Designing a minibinder against an ATP-dependent zinc protease

The binder covers a surface of strands and loops where lysines and arginines lie among aromatic side chains and an exposed methionine. This surface belongs to an ATP-dependent zinc protease from the Terrabacteria group, and the binder is an acidic, helical chain of 63 residues.

Target sequence: MKKRRGKSRVTVGWREWVSLPELGIEAIKAKIDTGARTSSLHAFNLKRFRRDGVDMVRFDIHPIQRDSKTSVTVEAPLVGEKTVRSSSGHAQKRPVIETTIVLCGIPVKAEVTLTRRDVMGFRMLIGRKTLAGRFLVDPKRSYLGGKPPEETRKRAGRGKG

Starting binder: EDYEERMERYNEIMDKALELYKNGQREELREYVKKELAPQMPEFEDFEDDEIFEYFRDEAEEE

Modelled complex:
């Protein structure tokens, strides 16, 4: 009898609402992007610092859909840099943080690149490294993890507080 | 750098598409989405009609 591998994989749509609990963000809309290895988050005003011997980055995000004026300031461990290429081919080094993404009820500790390449409908992209081993992607469905209530979607999040 | 300008244009496009959806203007919505939204969201280039309508049903619920 063949033993089943660990837990059954969870199916996600091509877009999902996720939470970033360590950043105090209850809901942010993400595109599932199997063409990207690492996940990314559109971020502004990045400032590096150290806390208790740990490299950190403080940055602003816009978690509310279609709103470019409401921001929240968050902090996360800085775990590296990633070289990314613009459409013109120019290489840029972007910070990589570590944080927990809750995707369809599954918490995944993930590396997330902070980028200024915005996808207007999505503040966040979920890459293969986050998805592998845990998730299957249904490219024709959306929000299989559910849609948060309006008040949750319109809240900027707690940030530090 | 001109993130706010791009967001304003995106919001204008979305507002018009939502209007067409809410009015039941299905052919106009399809044409508008393919012409105006797909350049900013390439996923729409290959959407069938039911995928377009499902997308805007969801977007209308989020308002």
């Amino acid at each position: 009898m063949k033993k089943r591998r660990g837990k059954s994989r969870v199916t996600v749509g091509w877009r999902e609402w996720v939470s970033l609990p360590e950043l105090g963000i209850e809901a942010i809309k993400a595109k599932i992007d199997t063409g990207a290895r690492t996940s990314s988050l559109h971020a502004f005003n990045l400032k590096r610092f150290r806390r208790d011997g740990v490299d950190m980055v403080r940055f602003d995000i816009h978690p509310i859909q279609r709103d470019s004026k409401t921001s929240v300031t968050v902090e996360a461990p800085l775990v590296g840099e990633k070289t990314v290429r613009s459409s013109s081919g120019h290489a840029q080094k972007r910070p990589v943080i570590e944080t927990t993404i809750v995707l369809c009820g599954i918490p995944v500790k993930a590396e997330v690149t902070l980028t200024r390449r915005d996808v207007m409908g999505f503040r966040m992209l979920i890459g293969r490294k986050t998805l592998a081993g845990r998730f299957l992607v249904d490219p024709k469905r959306s929000y299989l993890g559910g849609k948060p209530p309006e008040e949750t979607r319109k809240r900027a999040g707690r940030g530090k507080g | 750098e001109d993130y706010e300008e791009r967001m304003e244009r995106y919001n204008e496009i979305m507002d018009k598409a939502l209007e067409l959806y809410k009015n039941g203007q299905r052919e106009e919505l399809r044409e508008y989405v393919k012409k105006e939204l797909a350049p900013q969201m390439p996923e729409f280039e290959d959407f069938e009609d039911d995928e377009i309508f499902e997308y805007f049903r969801d977007e209308a619920e989020e308002e």

All structures here are computed, so every effect on binding is a prediction and none is a measurement. Each step makes substitutions in the binder and is compared with the working design, the best so far.

Step 1. What does E63A do at the binder's last residue? Prediction: the modelled interaction stays about the same. Glu63 only grazes the target's Arg66 and Glu150, and alanine makes no lasting contact. Binder Arg6 loses its salt bridge to target Asp118 at no evident cost. The starting sequence stays.

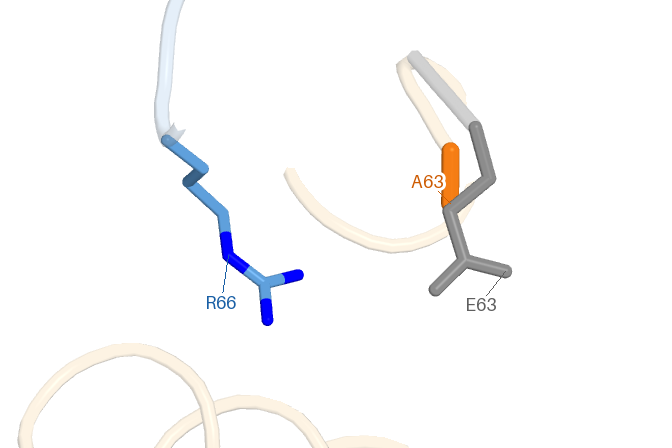
E63A near target Arg66, with the old side chain gray, the new one orange and target residues blue. Throughout, dashed lines are the polar contacts of just the one model drawn; the discussion ignores those that don't recur across predictions.

Step 2. What about E62I, at the end of helix 4? Prediction: the design binds more weakly. Glu62 forms a salt bridge with target Lys29, packs against target Arg153 and hydrogen-bonds to it through the backbone. Isoleucine keeps only the packing, which suggests that the polar contacts matter.

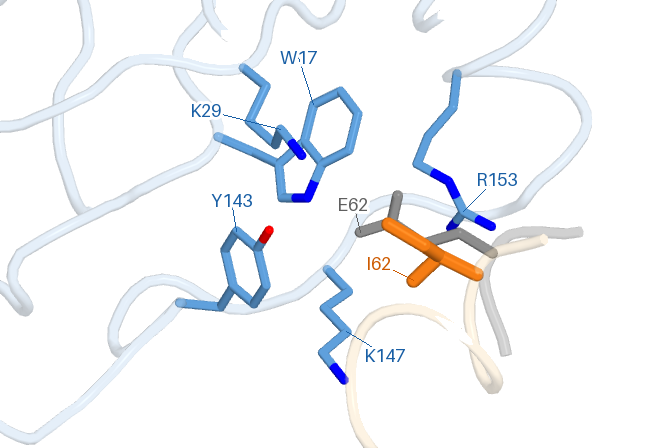
E62I with target Lys29 and Arg153.

Step 3. How does reversing that charge with E62K fare? Prediction: the modelled interaction gets weaker. Lysine keeps the backbone hydrogen bond to target Arg153, but gives up the Lys29 salt bridge and brings a positive charge near target Arg66. Binder Glu61 also loses its salt bridge to target Lys147. New hydrogen bonds elsewhere apparently do not compensate.

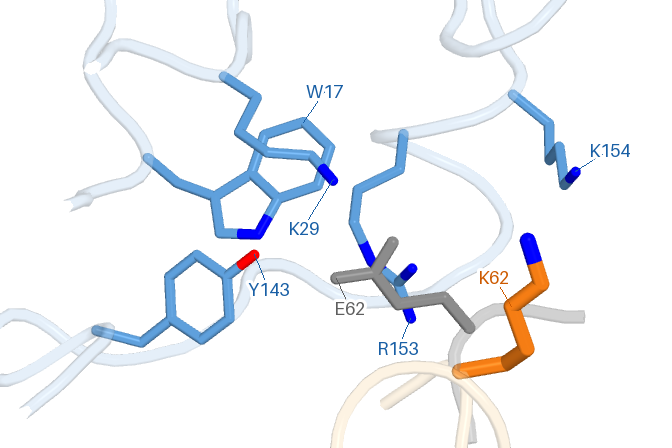
E62K with target Lys29, Arg153 and Lys154.

Step 4. What follows from E4A+E62Q, in helices 1 and 4? Prediction: binding is weaker. Position 4 only brushes target Ser68 with either side chain. Gln62 preserves both kinds of contact with target Arg153 but cannot form the Lys29 salt bridge. The missing charge is the likely cause, though the pairing prevents a firm assignment.

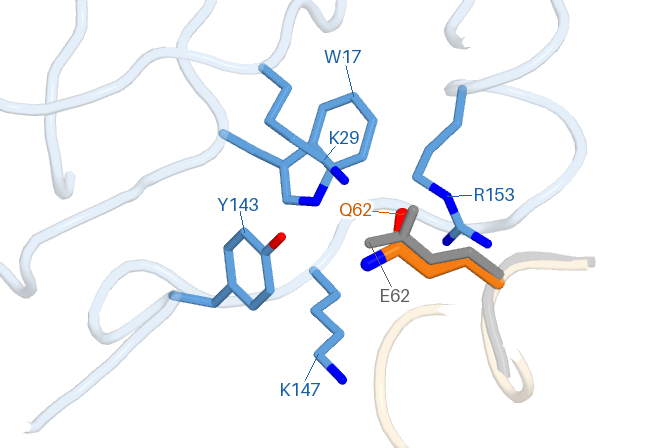
E62Q with target Lys29 and Arg153.

Step 5. And E4G alone? Prediction: the modelled interaction is essentially unchanged. Glycine, like glutamate, hardly meets target Ser68, and a new hydrogen bond from binder Tyr3 to target Arg123 brings no clear benefit. This tolerance points further toward position 62 as the cause in step 4.

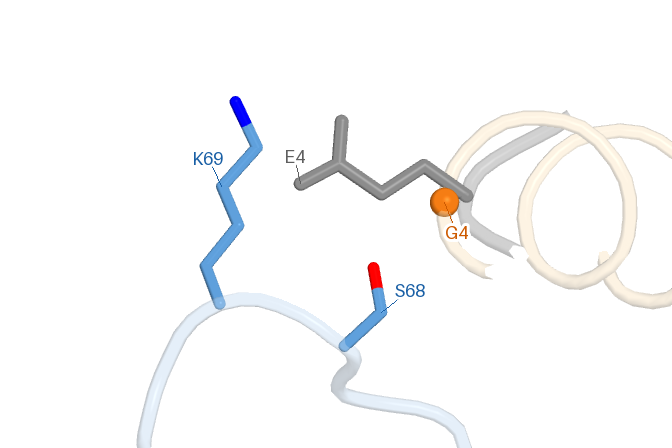
E4G with target Ser68 and Lys69.

Step 6. What does Q40Y do in helix 2? Prediction: the design binds about as tightly as before. Gln40 scarcely reaches target Met120, whereas tyrosine packs against it. Binder Tyr3 meanwhile loses contact with target Phe44, so gain and loss may cancel.

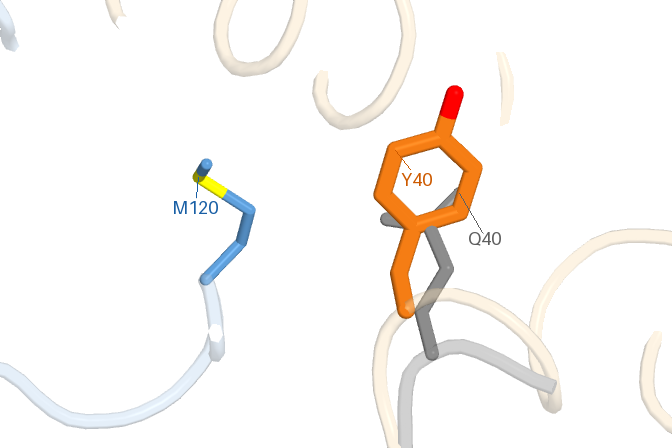
Q40Y with target Met120.

Step 7. How does an aromatic ring fare with E62Y? Prediction: the modelled interaction weakens. Tyrosine lies against the target's Lys147 and Arg153, but the backbone hydrogen bond and the Lys29 salt bridge are gone. Every replacement of Glu62 shares the loss of that bridge, making negative charge the simplest explanation.

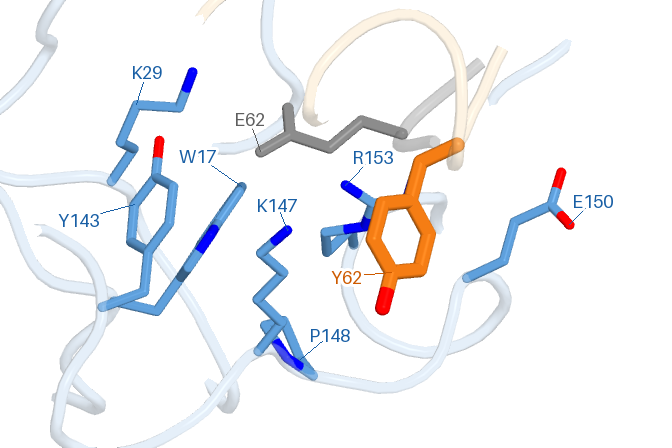
E62Y with target Lys29, Lys147 and Arg153.

Step 8. What happens with E43Y in helix 3? Prediction: binding holds roughly level. Tyrosine keeps the packing on the target's Trp14 and Lys31 and adds Val119 and Phe122, but gives up the Lys31 salt bridge. Binder Met41 also leaves target Phe122. The trade looks even, and the starting sequence remains the working design.

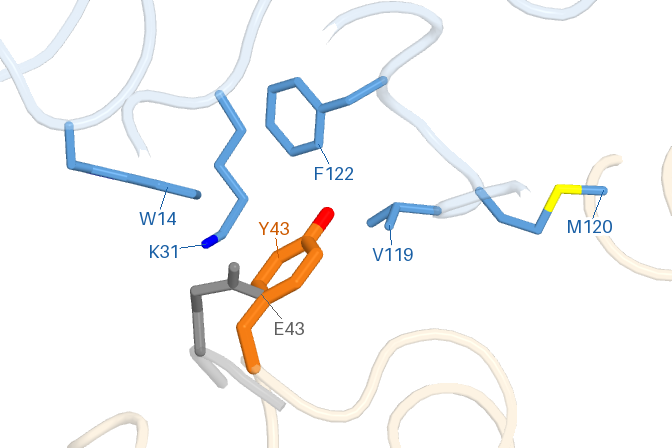
E43Y with target Trp14, Lys31, Val119 and Phe122.

Step 9. What comes of M7Q+M41Q, in helix 1 and the loop after helix 2? Prediction: the design binds more tightly. Gln7 keeps methionine's packing on the target's Arg66 and Ser68, reaches Met120, and uses its amide to hydrogen-bond with Arg123. Position 41 shifts from the target's Phe122 to Met120 and Gly121. Nearby, binder Gln40 gains a backbone-to-backbone hydrogen bond with target Met120, and binder Pro42 meets target Val119. Binder Arg6 trades its salt bridge with target Asp118 for a bond to that residue's backbone. A closer fit around this target loop may explain the gain, but neither substitution can be credited alone. Both enter the working design.

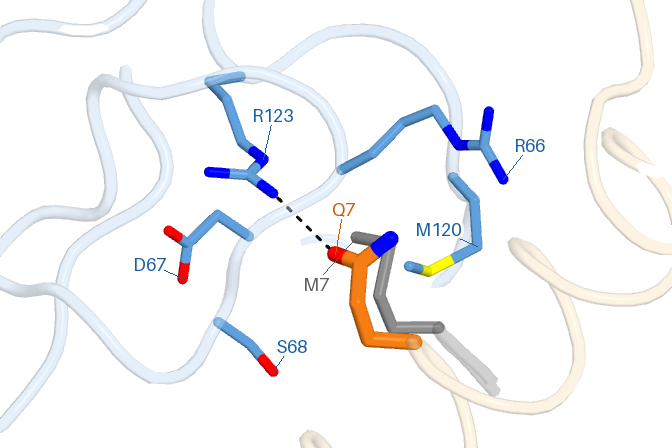
M7Q with target Arg66, Ser68, Met120 and Arg123.

Step 10. What does removing a hydroxyl with Y55F do in helix 4? Prediction: the modelled interaction gets weaker. Phenylalanine packs on the target's Trp14 and Arg15 just as tyrosine does. Elsewhere, binder Glu43 loses target Phe122 while binder Arg6 gains target Met120. These contacts offer no clear explanation.

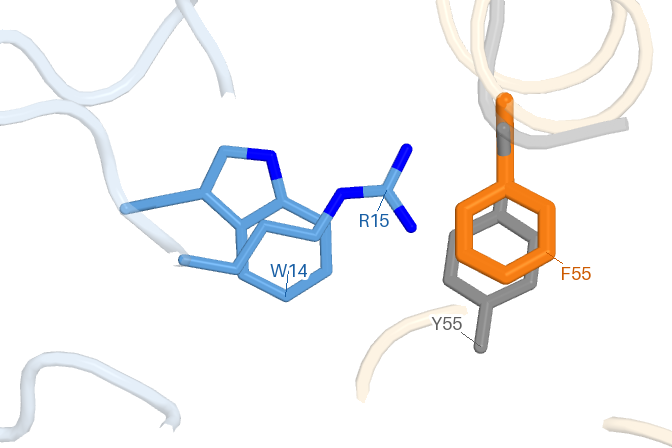
Y55F with target Trp14 and Arg15.

Step 11. What is the effect of N11W in helix 1? Prediction: the design binds far more weakly. Asn11 packs against target Arg66 and hydrogen-bonds with both its side chain and its backbone. With tryptophan, no reliable binding arrangement emerges. The bulky ring probably cannot reproduce the small amide's bonding pattern.

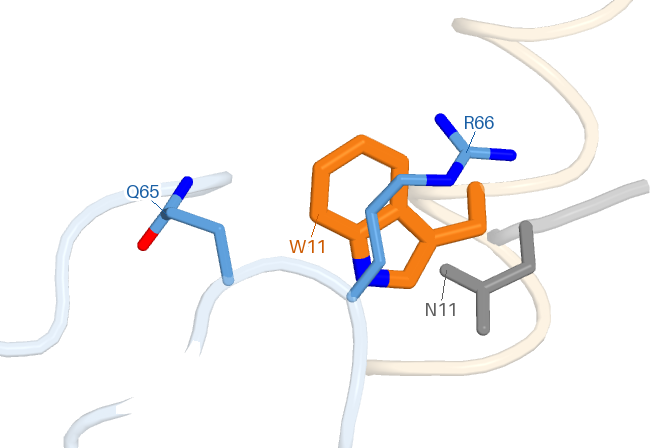
N11W with target Gln65 and Arg66.

Step 12. How does Y3I+Y55R, in helices 1 and 4, turn out? Prediction: the modelled interaction gets much weaker. Tyr3 normally rests against the target's His42, His62, Ser68 and Met120, and Tyr55 against Trp14 and Arg15. With both rings gone, the binder's placement is uncertain. Arginine beside target Arg15 could add repulsion, but the two effects cannot be separated.

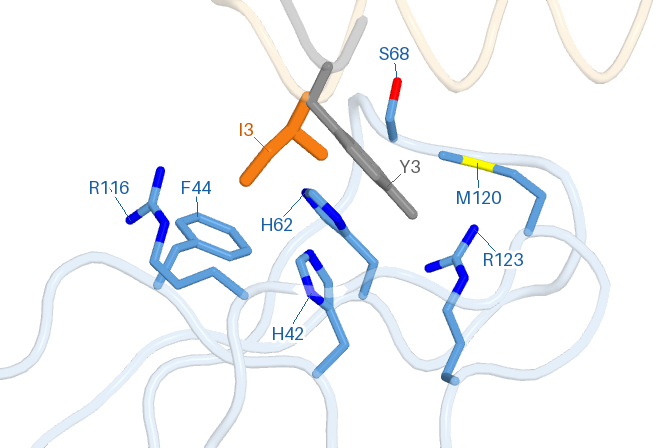
Y3I with target His42, His62, Ser68 and Met120.

Step 13. What about Y3F+Y10K, both in helix 1? Prediction: binding is much weaker. Phe3 keeps the target's His42, His62 and Ser68 and adds Phe44, but leaves Met120. Lys10 exchanges tyrosine's packing on Met120 for a salt bridge with target Asp118. Binder Gln7 also loses Met120, and binder Arg6 loses Asp118. Uncovering the methionine plausibly costs more than the new bridge returns, whichever substitution is responsible.

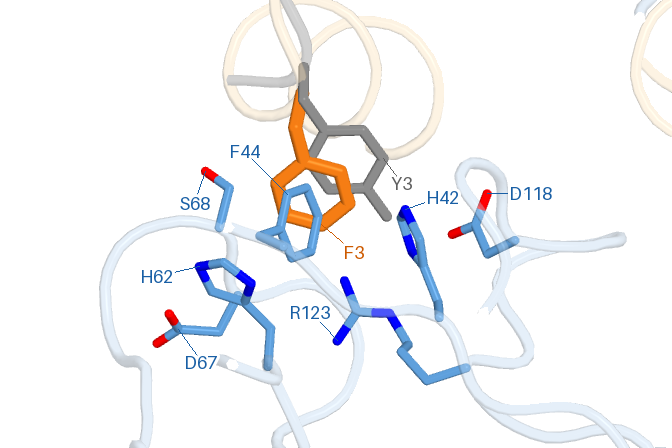
Y3F with target His42, Phe44, His62 and Ser68.

Step 14. What does Q41W+Y55E do? Prediction: the modelled interaction weakens sharply. The working design has Gln41 against the target's Met120 and Gly121, and Tyr55 against Trp14 and Arg15, but this variant finds no dependable placement. Tryptophan may crowd the loop, or glutamate may fail to replace the ring's packing despite its complementary charge.

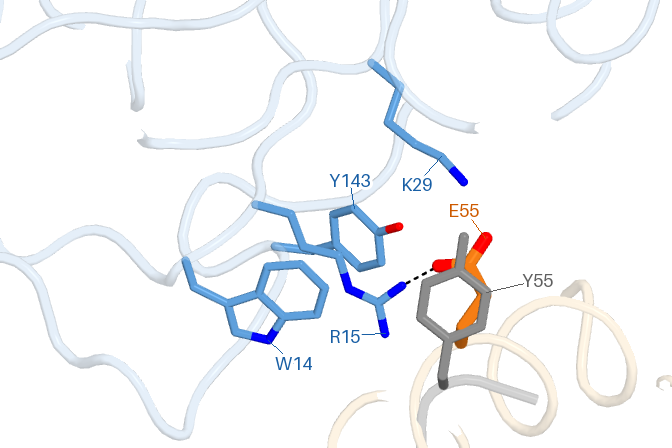
Y55E with target Trp14 and Arg15.

Step 15. And Y3R by itself? Prediction: the design binds much more weakly. Arginine keeps target His42 and reaches Asp118, but abandons His62, Ser68 and Met120. Binder Gln7 and Gln40 also lose their contacts with Met120, although binder Arg6 gains one. Tyrosine's ring therefore seems to help seat this whole region.

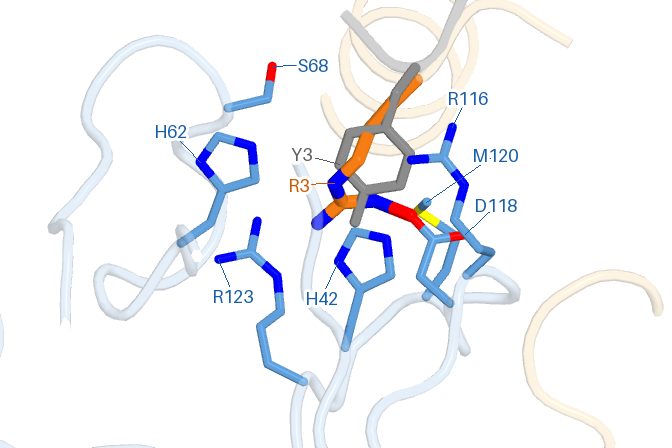
Y3R with target His42, His62, Asp118 and Met120.

Step 16. How does a smaller ring fare with N11H? Prediction: the modelled interaction gets far weaker. Histidine packs along the target's Arg66, Asp67 and Ser68 but makes none of asparagine's hydrogen bonds. Binder Tyr3 also loses the target's His62, Ser68 and Met120. Together with step 11, this suggests that the site needs asparagine's particular size and bonding geometry.

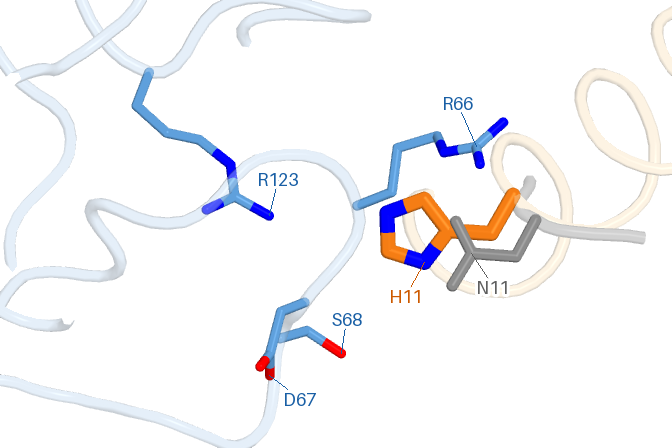
N11H with target Arg66, Asp67 and Ser68.

Step 17. What does Q40L do in helix 2? Prediction: the design binds more tightly. Leucine retains the backbone hydrogen bond to target Met120, and binder Arg6 gains packing on that methionine. Leucine's preference for helices might steady the backbone, but the contacts do not establish a cause. Q40L joins the working design.

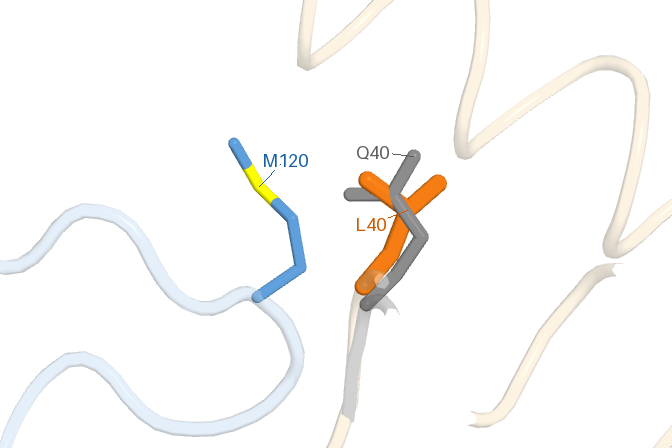
Q40L with target Met120.

Step 18. What follows from D58H in helix 4? Prediction: the modelled interaction gets stronger. Asp58 forms salt bridges with the target's Arg15 and Lys147 and packs on Tyr143. Histidine gives up the bridges, but packs against Ser142, Tyr143 and Lys147 and hydrogen-bonds to Lys147. Binder Glu54 now pairs with target Arg15 and bonds to Ser142, while binder Glu62 bonds to target Trp17. The ring probably adds fit while a neighbour supplies the charge. D58H is carried forward.

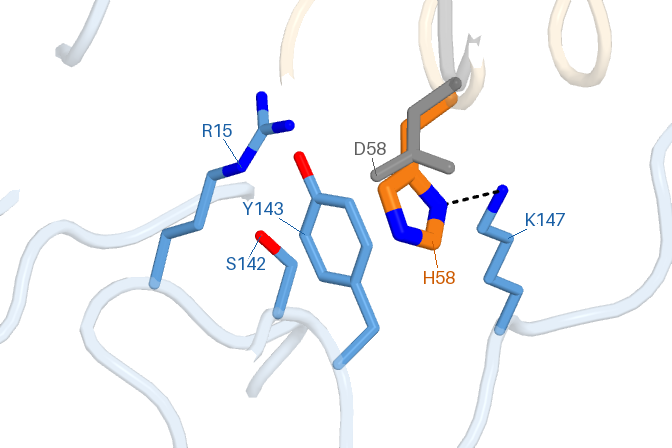
D58H with target Arg15, Ser142, Tyr143 and Lys147.

Step 19. What does E8Q do in helix 1? Prediction: binding is about the same. Glu8 forms a salt bridge with target Lys69, whereas glutamine holds no steady contact. That bridge appears to contribute little, and the working design keeps Glu8.

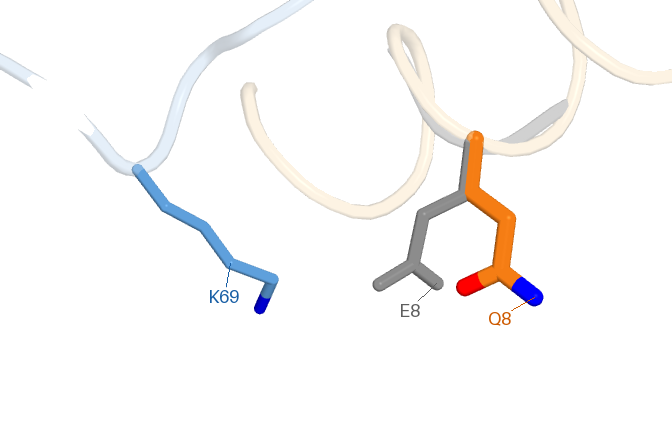
E8Q with target Lys69.

The best design overall carries M7Q+Q40L+M41Q+D58H. It is predicted to bind far more tightly than the starting binder, with a confidently modelled interface.

Final binder: EDYEERQERYNEIMDKALELYKNGQREELREYVKKELAPLQPEFEDFEDDEIFEYFRHEAEEE

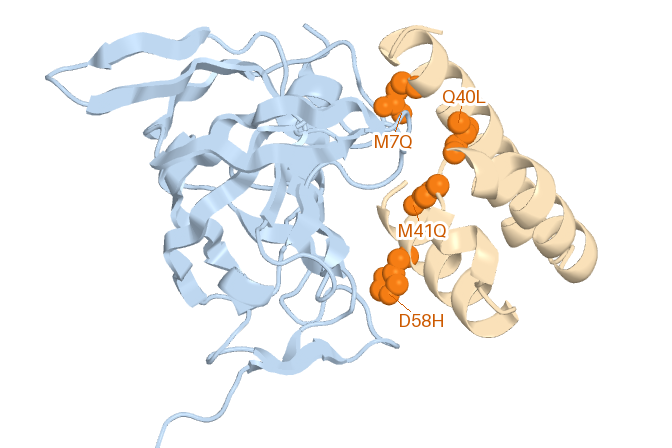
The final complex, with the target pale blue, the binder pale orange and side chains that differ from the start as orange spheres.

What does this target want from a binder? On helix 1, the predictions favor Tyr3 against the target's His42, His62 and Ser68, and Asn11 hydrogen-bonded to target Arg66. They favor close cover of the target's Met120 loop, supplied by binder Tyr3, Tyr10, the jointly introduced Gln7 and Gln41, and the backbone of Leu40. On helix 4, they favor Tyr55 against the target's Trp14 and Arg15, His58 beside target Tyr143 and Lys147, and a negative charge at position 62 facing target Lys29.

The predictions argue against rings at binder position 11, arginine at 3, phenylalanine at 55, and neutral or positive side chains at 62. Binder positions 4, 8 and 63 tolerate the changes tried. Although this surface is basic, salt bridges differ in predicted value: the one from Glu62 appears worth keeping, while those from Asp58 can give way to a well-fitting polar ring.